Tuning a minibinder against riboflavin kinase

The target is riboflavin kinase from Flavonifractor, or possibly one domain of it, an enzyme whose family phosphorylates riboflavin to make the cofactor FMN. The site combines loops and short stretches of helix, with exposed leucines and prolines bordered by charged side chains.

Target sequence: MDKANGDAPFIPLYGTAVPGAGLGRLAGLPAVGLRLHRGQAAPEPGVYAAEILLGGRRLCGLAHIAPGGGAPSIELLFFHGGEAPCGEAVELRLRQRLRRCQPFDNLPLLSAQLRLDCLSAQSFWGISPGSPRLSMESAGRRAVVGMQAIPLSEKEFGVLYLLYTHPDVPITKEQIYEAVWRAPSNHCLHAVENTVFQIRRRLRPHAGGHDFIRTVAGLGYQFNPG

Starting design, a helical minibinder of 94 residues: MSEEELLALDVAANLPPEEIIQLAKQLYPEERRKFLRQVAEGQERVYGNNPEAMRRVREELKSYNDPESEEEAEILELYREVAEEVFRERRRRR

Folding the sequences together gives this model.
Amino acid sequence: MDKANGDAPFIPLYGTAVPGAGLGRLAGLPAVGLRLHRGQAAPEPGVYAAEILLGGRRLCGLAHIAPGGGAPSIELLFFHGGEAPCGEAVELRLRQRLRRCQPFDNLPLLSAQLRLDCLSAQSFWGISPGSPRLSMESAGRRAVVGMQAIPLSEKEFGVLYLLYTHPDVPITKEQIYEAVWRAPSNHCLHAVENTVFQIRRRLRPHAGGHDFIRTVAGLGYQFNPG
Amino acid sequence: MSEEELLALDVAANLPPEEIIQLAKQLYPEERRKFLRQVAEGQERVYGNNPEAMRRVREELKSYNDPESEEEAEILELYREVAEEVFRERRRRR
Repeated sequence: MDKANGDAPFIPLYGTAVPGAGLGRLAGLPAVGLRLHRGQAAPEPGVYAAEILLGGRRLCGLAHIAPGGGAPSIELLFFHGGEAPCGEAVELRLRQRLRRCQPFDNLPLLSAQLRLDCLSAQSFWGISPGSPRLSMESAGRRAVVGMQAIPLSEKEFGVLYLLYTHPDVPITKEQIYEAVWRAPSNHCLHAVENTVFQIRRRLRPHAGGHDFIRTVAGLGYQFNPG
Repeated sequence: MSEEELLALDVAANLPPEEIIQLAKQLYPEERRKFLRQVAEGQERVYGNNPEAMRRVREELKSYNDPESEEEAEILELYREVAEEVFRERRRRR
């Protein structure tokens, strides 16, 4: 997916990933908080379309920056990507302020505005809205779809995680077997097919009809983010 | 109440106290009491029929004591007050 505004001017900020503050959970997106390193000018509060450089990855997302008692409160929401572990160094690139911060009358209005902010940021990045998002939690072997954490078996997690972390290419059934079962396939590809069936069955009730795994005829499977 | 409103409050009811406080900071100060009451009522709906779970929810709130500002401390005090009111009201109805 091409980024429509990836060359826009930006404000760079540097910090450390910390636990989020609830906005990611409210939006149904993976999220992380950001503690800014000392010696940087405080950014103007607001909601921004933002790039997040984390763990060697470049992610397109949204940054929510609110005034705090001494340092700003910053939460980064990701539109696509994996886990964002706490403690890692982050370069945050603020591309465009979508709105200023404002107080809200109630949680539903905050949630509704956050949804609009996500649509605006997705539009900035040229990302199609409306598809359910999937993220993965390694510690509990769970897939998270919207607000539902769905436990997976060891093999189910291994297969889905492999596809999730290599979304750009189809992976053959043999490659999946060898990576996840850590053994030669020896014509045991039914195990992969059965595992994919179980993943689809577990995710389907939570995905609004979307299938996060695409079958690539004659080859294997590919992650389908939507 | 709309489906989106119920979903947002259900999310908040399952958050730890520090995150509930951070959401409350996003609201006008005069609206925080109503929000915190809605959160406490949601916790009673989810956990109220399980005495052990409800005890843990209440103990988590009582034991939290790490607000990072005067504003956060005020919200925490308000949250504790409101949660106790909701708990007393639920017990009388039983």

The binder's first helix meets the target's R25, L26, L107, P108 and R115. Its second helix and the following loop run past the target's A21 and G22 and along the stretch from P103 to N106, while its third helix reaches D105 and L107. Every structure and effect on binding here comes from a prediction, and none has been measured. Each candidate changes the running best, initially the starting design, and is compared with it.

The first candidate is Y28→I, and predicted affinity decreases. The binder's Y28 sits in the loop after the second helix, lying against the target's P103, F104 and D105 and making a backbone hydrogen bond with F104. With isoleucine, the complex has no dependable arrangement to inspect. A short, branched side chain probably covers this stretch less well than a flat ring.

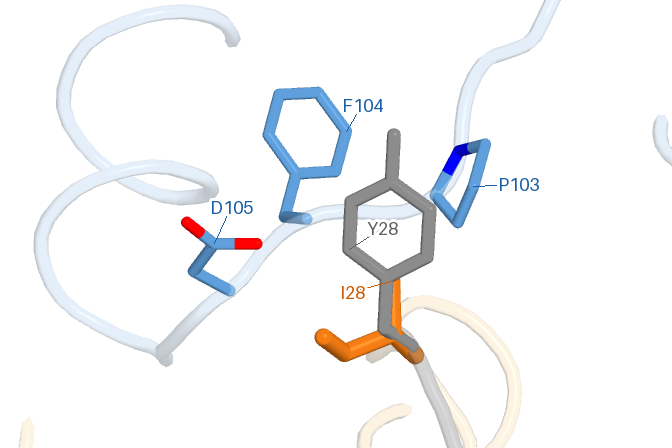
Y28→I beside the target's P103, F104 and D105, with the old side chain in gray, the new one in orange and target residues in blue. Here and below, any dashes link polar atoms that lie close in one sampled model; only those that persist from model to model count as bonds in the text.

E4→D is predicted to destabilize the complex. In the binder's first helix, E4 forms a salt bridge with the target's R115. Aspartate keeps the charge but has less reach and suits helices less well. Either could matter, though the variant's placement is too uncertain to tell.

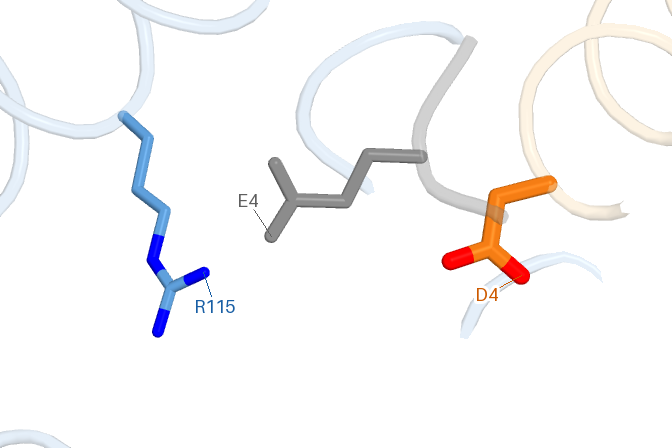
E4→D near the target's R115, overlaid on the earlier design's pose.

With L27→E, predicted affinity decreases sharply. The binder's L27, in the same loop as Y28, rests against the target's F104 and N106. The variant finds no convincing way to dock, plausibly because it puts a charge where leucine covered an aromatic ring, near the acidic D105.

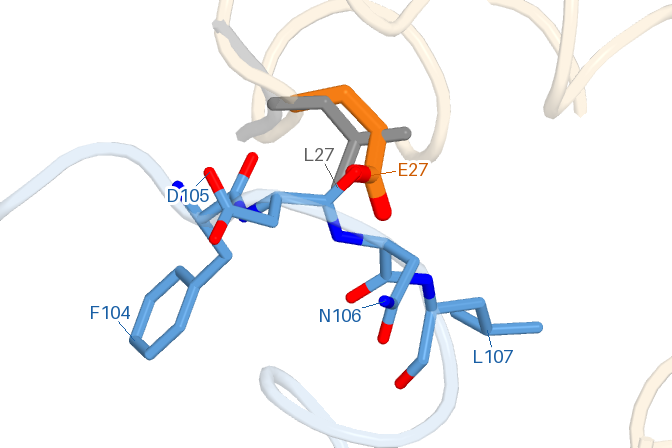
L27→E with the target's F104 to L107, overlaid on the earlier design's pose.

Next comes E5→R + Y28→E, which is predicted to destabilize the complex. The binder's E5 touches the target's P108 from the first helix, and this change reverses its charge. Glutamate at 28 swaps the ring for an acid beside the target's D105. Both are possible liabilities, but the docking is unreliable and their effects cannot be separated.

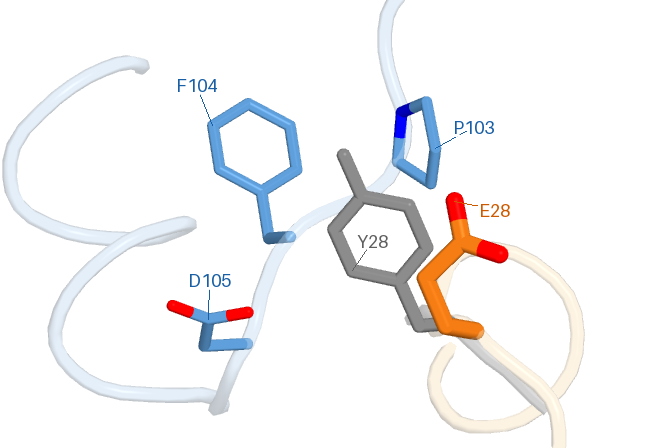
Y28→E beside the target's P103, F104 and D105, overlaid on the earlier design's pose.

For E19→L + E31→L, predicted affinity decreases. The binder's E19, in the second helix, touches the target's A21 and forms a salt bridge with R25. Its E31, in the third helix, lies close to the like-charged D105. The leucines remove a possible repulsion but also an attraction, and with no trustworthy structure, neither can be singled out.

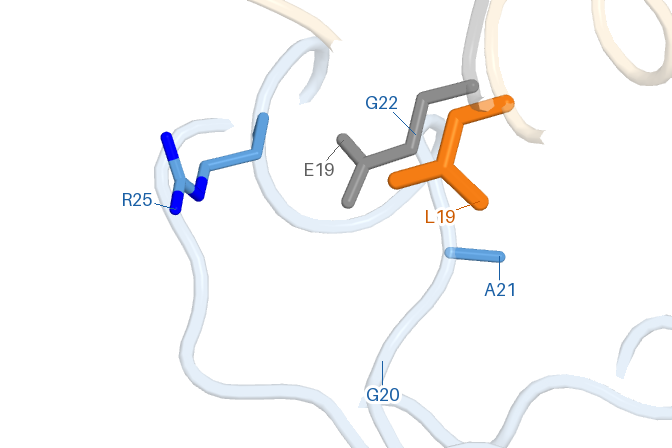
E19→L near the target's G20, A21, G22 and R25.

E4→M is predicted to destabilize the complex considerably. Methionine has length but no charge to offer the target's R115, and the binder's position becomes uncertain. Taken with the aspartate result, this suggests that the starting arrangement needs both reach and negative charge here.

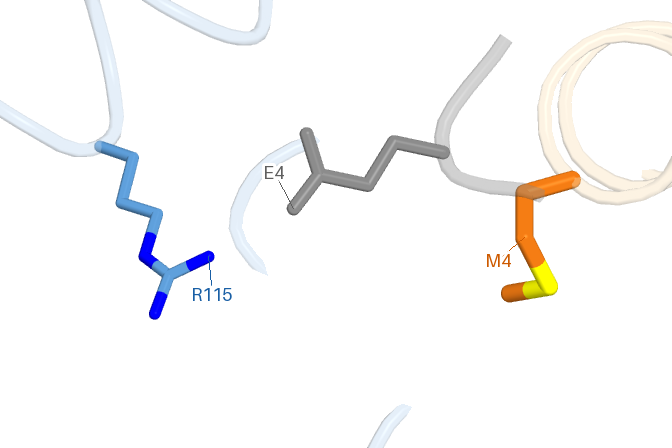
E4→M near the target's R115, overlaid on the earlier design's pose.

With F35→H, predicted affinity increases greatly. This third-helix residue touches the target's L107 both before and after the change. Meanwhile, the binder's L23 gains contacts with the target's L23 and L107. A smaller, more polar ring may let the second helix settle against those leucines, although the contacts only partly explain so large a gain. This candidate becomes the running best.

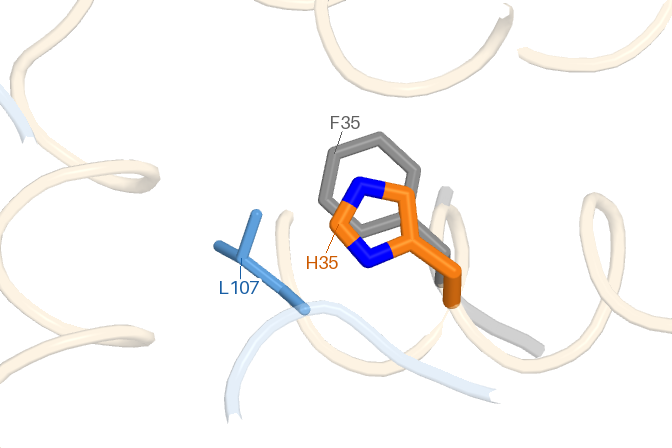
F35→H beside the target's L107.

L23→M is predicted to destabilize the complex. The binder's L23 touches the target's G22, L23 and L107. Methionine keeps all of these and adds L26, while the binder's L7 picks up the target's M147 and its E19 picks up G20. The contacts do not account for the loss, though methionine's greater flexibility could be a cost.

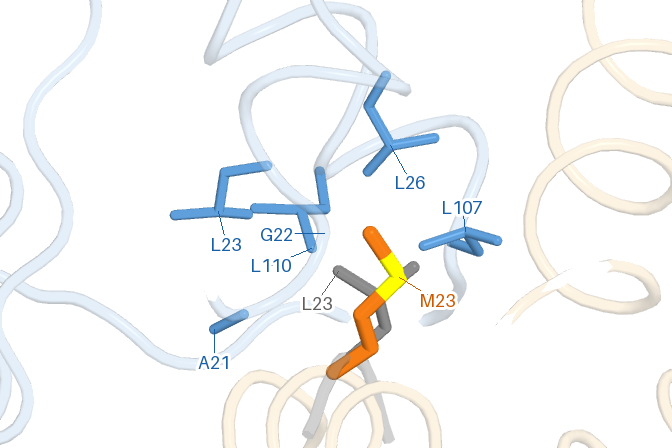
L23→M among the target's A21, G22, L23, L26, L107 and L110.

Predicted affinity decreases steeply with Y28→K. Lysine keeps the contact with the target's P103 and the backbone hydrogen bond with F104, and it forms a salt bridge with D105. However, it loses tyrosine's packing against F104 and D105, and the binder shifts. As with the earlier replacements, the likely reading is that this position needs the ring's broad surface, for which an exposed salt bridge is a poor substitute.

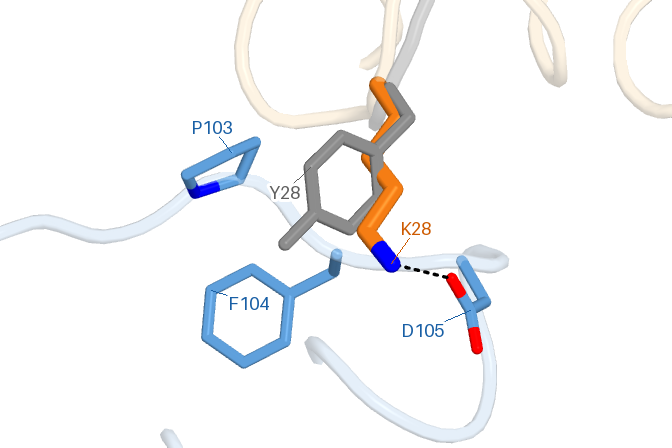
Y28→K beside the target's P103, F104 and D105.

L15→T leaves predicted affinity about the same. The binder's L15, in the loop after the first helix, leans on the target's R25, which the smaller threonine only grazes. The binder moves: its E4 gains the target's P108 and its L7 gains L107 and P108, while its E5, V11 and L23 lose P108, L26 and L23, respectively. These gains and losses may cancel, and the running best keeps leucine.

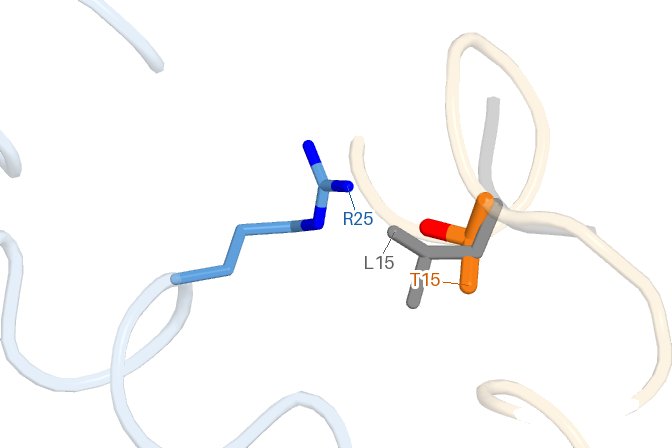
L15→T near the target's R25, with the old binder overlaid on the new pose.

The pair E18→R + Q26→N is predicted to stabilize the complex. Both are in the binder's second helix. E18 has no lasting contact with the target, whereas arginine lies against P19 and donates a hydrogen bond to the backbone of G20. The shorter asparagine keeps glutamine's backbone hydrogen bond with the target's F104 and its contact with L110, and the binder's L9 also gains L107. Arginine's reach is an appealing explanation, but neither change is tested alone. Both join the running best.

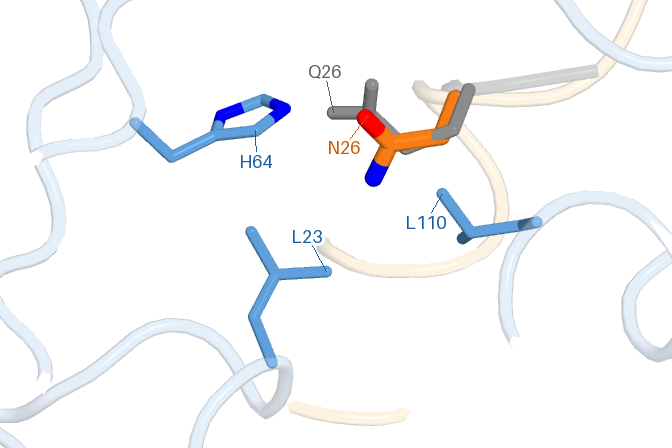
Q26→N with the target's L23, H64 and L110.

With A13→E, predicted affinity increases. Neither residue at this first-helix position makes steady contact with the target, yet the binder repositions. Its E3 gains the target's P108 and its E4 gains N106 and P108, while its E5, L9 and V11 let go of P108, L107 and L26, respectively. The effect seems indirect, perhaps through how the helix sits, and the contacts offer no firmer reason. The change is carried forward.

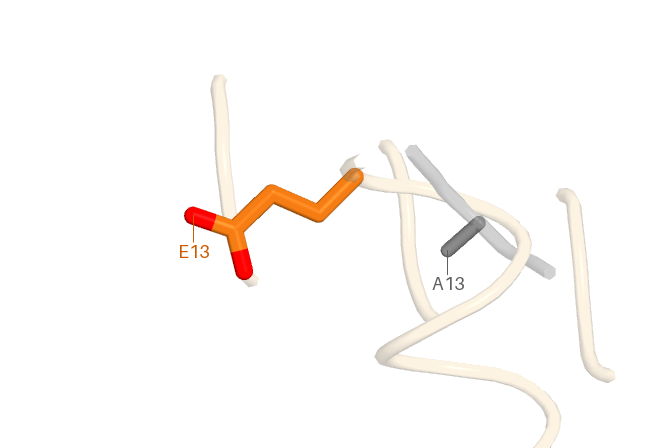
A13→E, with the old binder overlaid on the new pose and no target residue near enough to draw.

E3→I + L27→H is predicted to destabilize the complex severely. The binder's E3 now lies against the target's P108 and F197, and L27 still covers F104 and N106. The variant has no well-defined placement. Histidine, like the earlier glutamate, makes position 27 more polar, which makes it a suspect, but the isoleucine could contribute too.

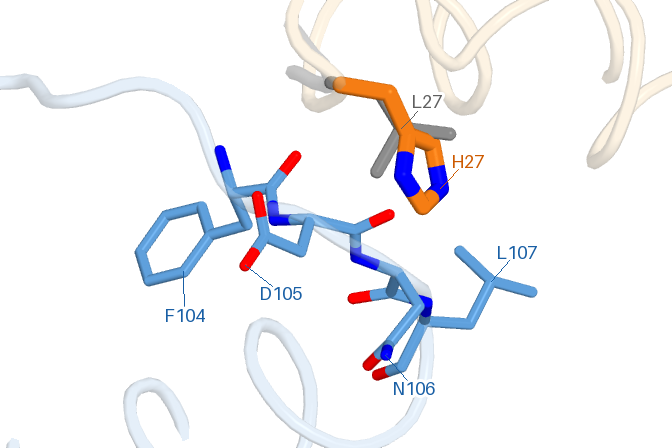
L27→H with the target's F104 to L107, overlaid on the earlier design's pose.

For L7→N, predicted affinity decreases. In the running best, the binder's L7 nestles among the target's L26, L107, P108, F197 and R201. Asparagine holds none of these contacts, presumably because a small polar amide suits this mostly greasy patch poorly. The first helix returns to contacts seen at the start, with E4 at the target's R115, E5 at P108 and A8 at L107, while E3 loses P108 and E4 loses N106 and P108.

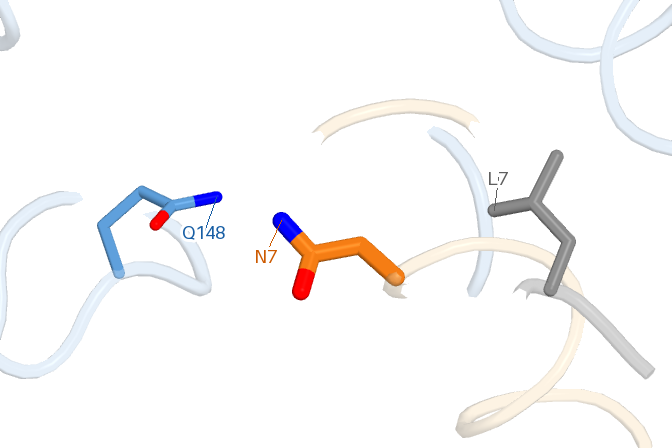
L7→N and the target's Q148, with the old binder overlaid on the new pose.

M1→N makes no appreciable difference to predicted affinity. At the binder's tip, methionine only brushes the target's N194, and asparagine brushes E193 instead. The binder's R18 loses a hydrogen bond to the backbone of the target's P19, at no evident cost. The tip probably contributes little, and methionine stays.

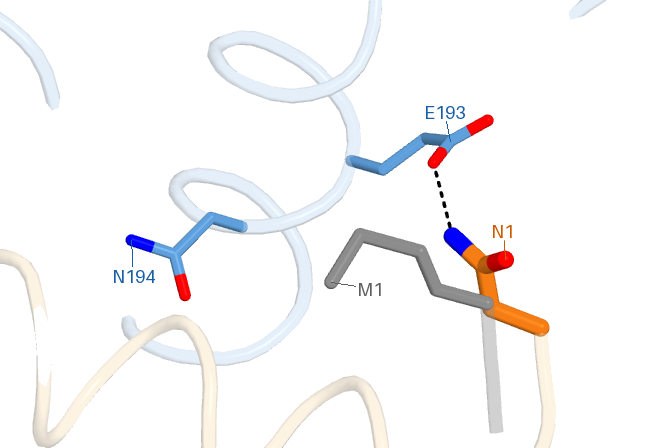
M1→N near the target's E193 and N194.

The best design overall carries A13→E + E18→R + Q26→N + F35→H. Its predicted affinity is far higher than the starting design's, and its interface is modelled with confidence.

Final sequence: MSEEELLALDVAENLPPREIIQLAKNLYPEERRKHLRQVAEGQERVYGNNPEAMRRVREELKSYNDPESEEEAEILELYREVAEEVFRERRRRR

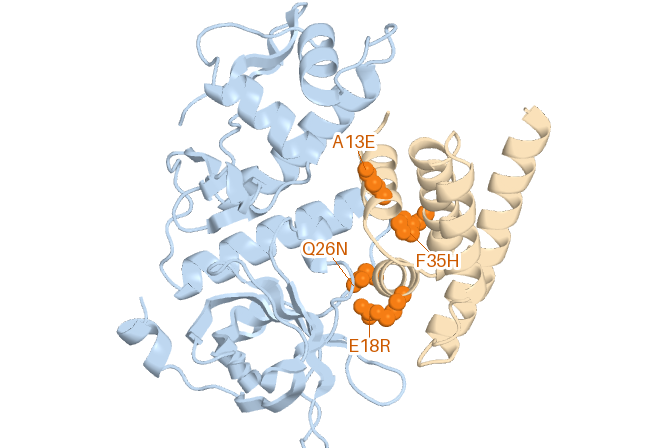
The final complex, with the target in pale blue, the binder in pale orange and side chains that differ from the start as orange spheres.

For this target, the predictions favor a binder that covers the stretch from P103 to P108 and the neighboring leucines. That means tyrosine at binder position 28 against the target's P103 to D105, leucine at 27 against F104 and N106, and leucine at 23 against G22, L23 and L107. Beside the target's L107, histidine is preferred to phenylalanine at 35. Leucine at 7 fills the patch around the target's L26, P108 and F197, and binder residues 26 and 28 hydrogen-bond to F104 through the backbone.

Polar contacts ring this core. In the final model, the binder's R18 reaches the backbone of the target's P19 and G20, although its benefit is seen only together with N26. The binder's D10 pairs with the target's R25 and R201, and its E68 with R35, both untested by substitution. Glutamate is favored at 13, away from the interface, and at 4, which was only varied in the starting arrangement.

The predictions argue against polar side chains at binder positions 7 and 27, methionine at 23, and giving up the ring at 28, even for a salt bridge. Positions 1 and 15 appear more forgiving.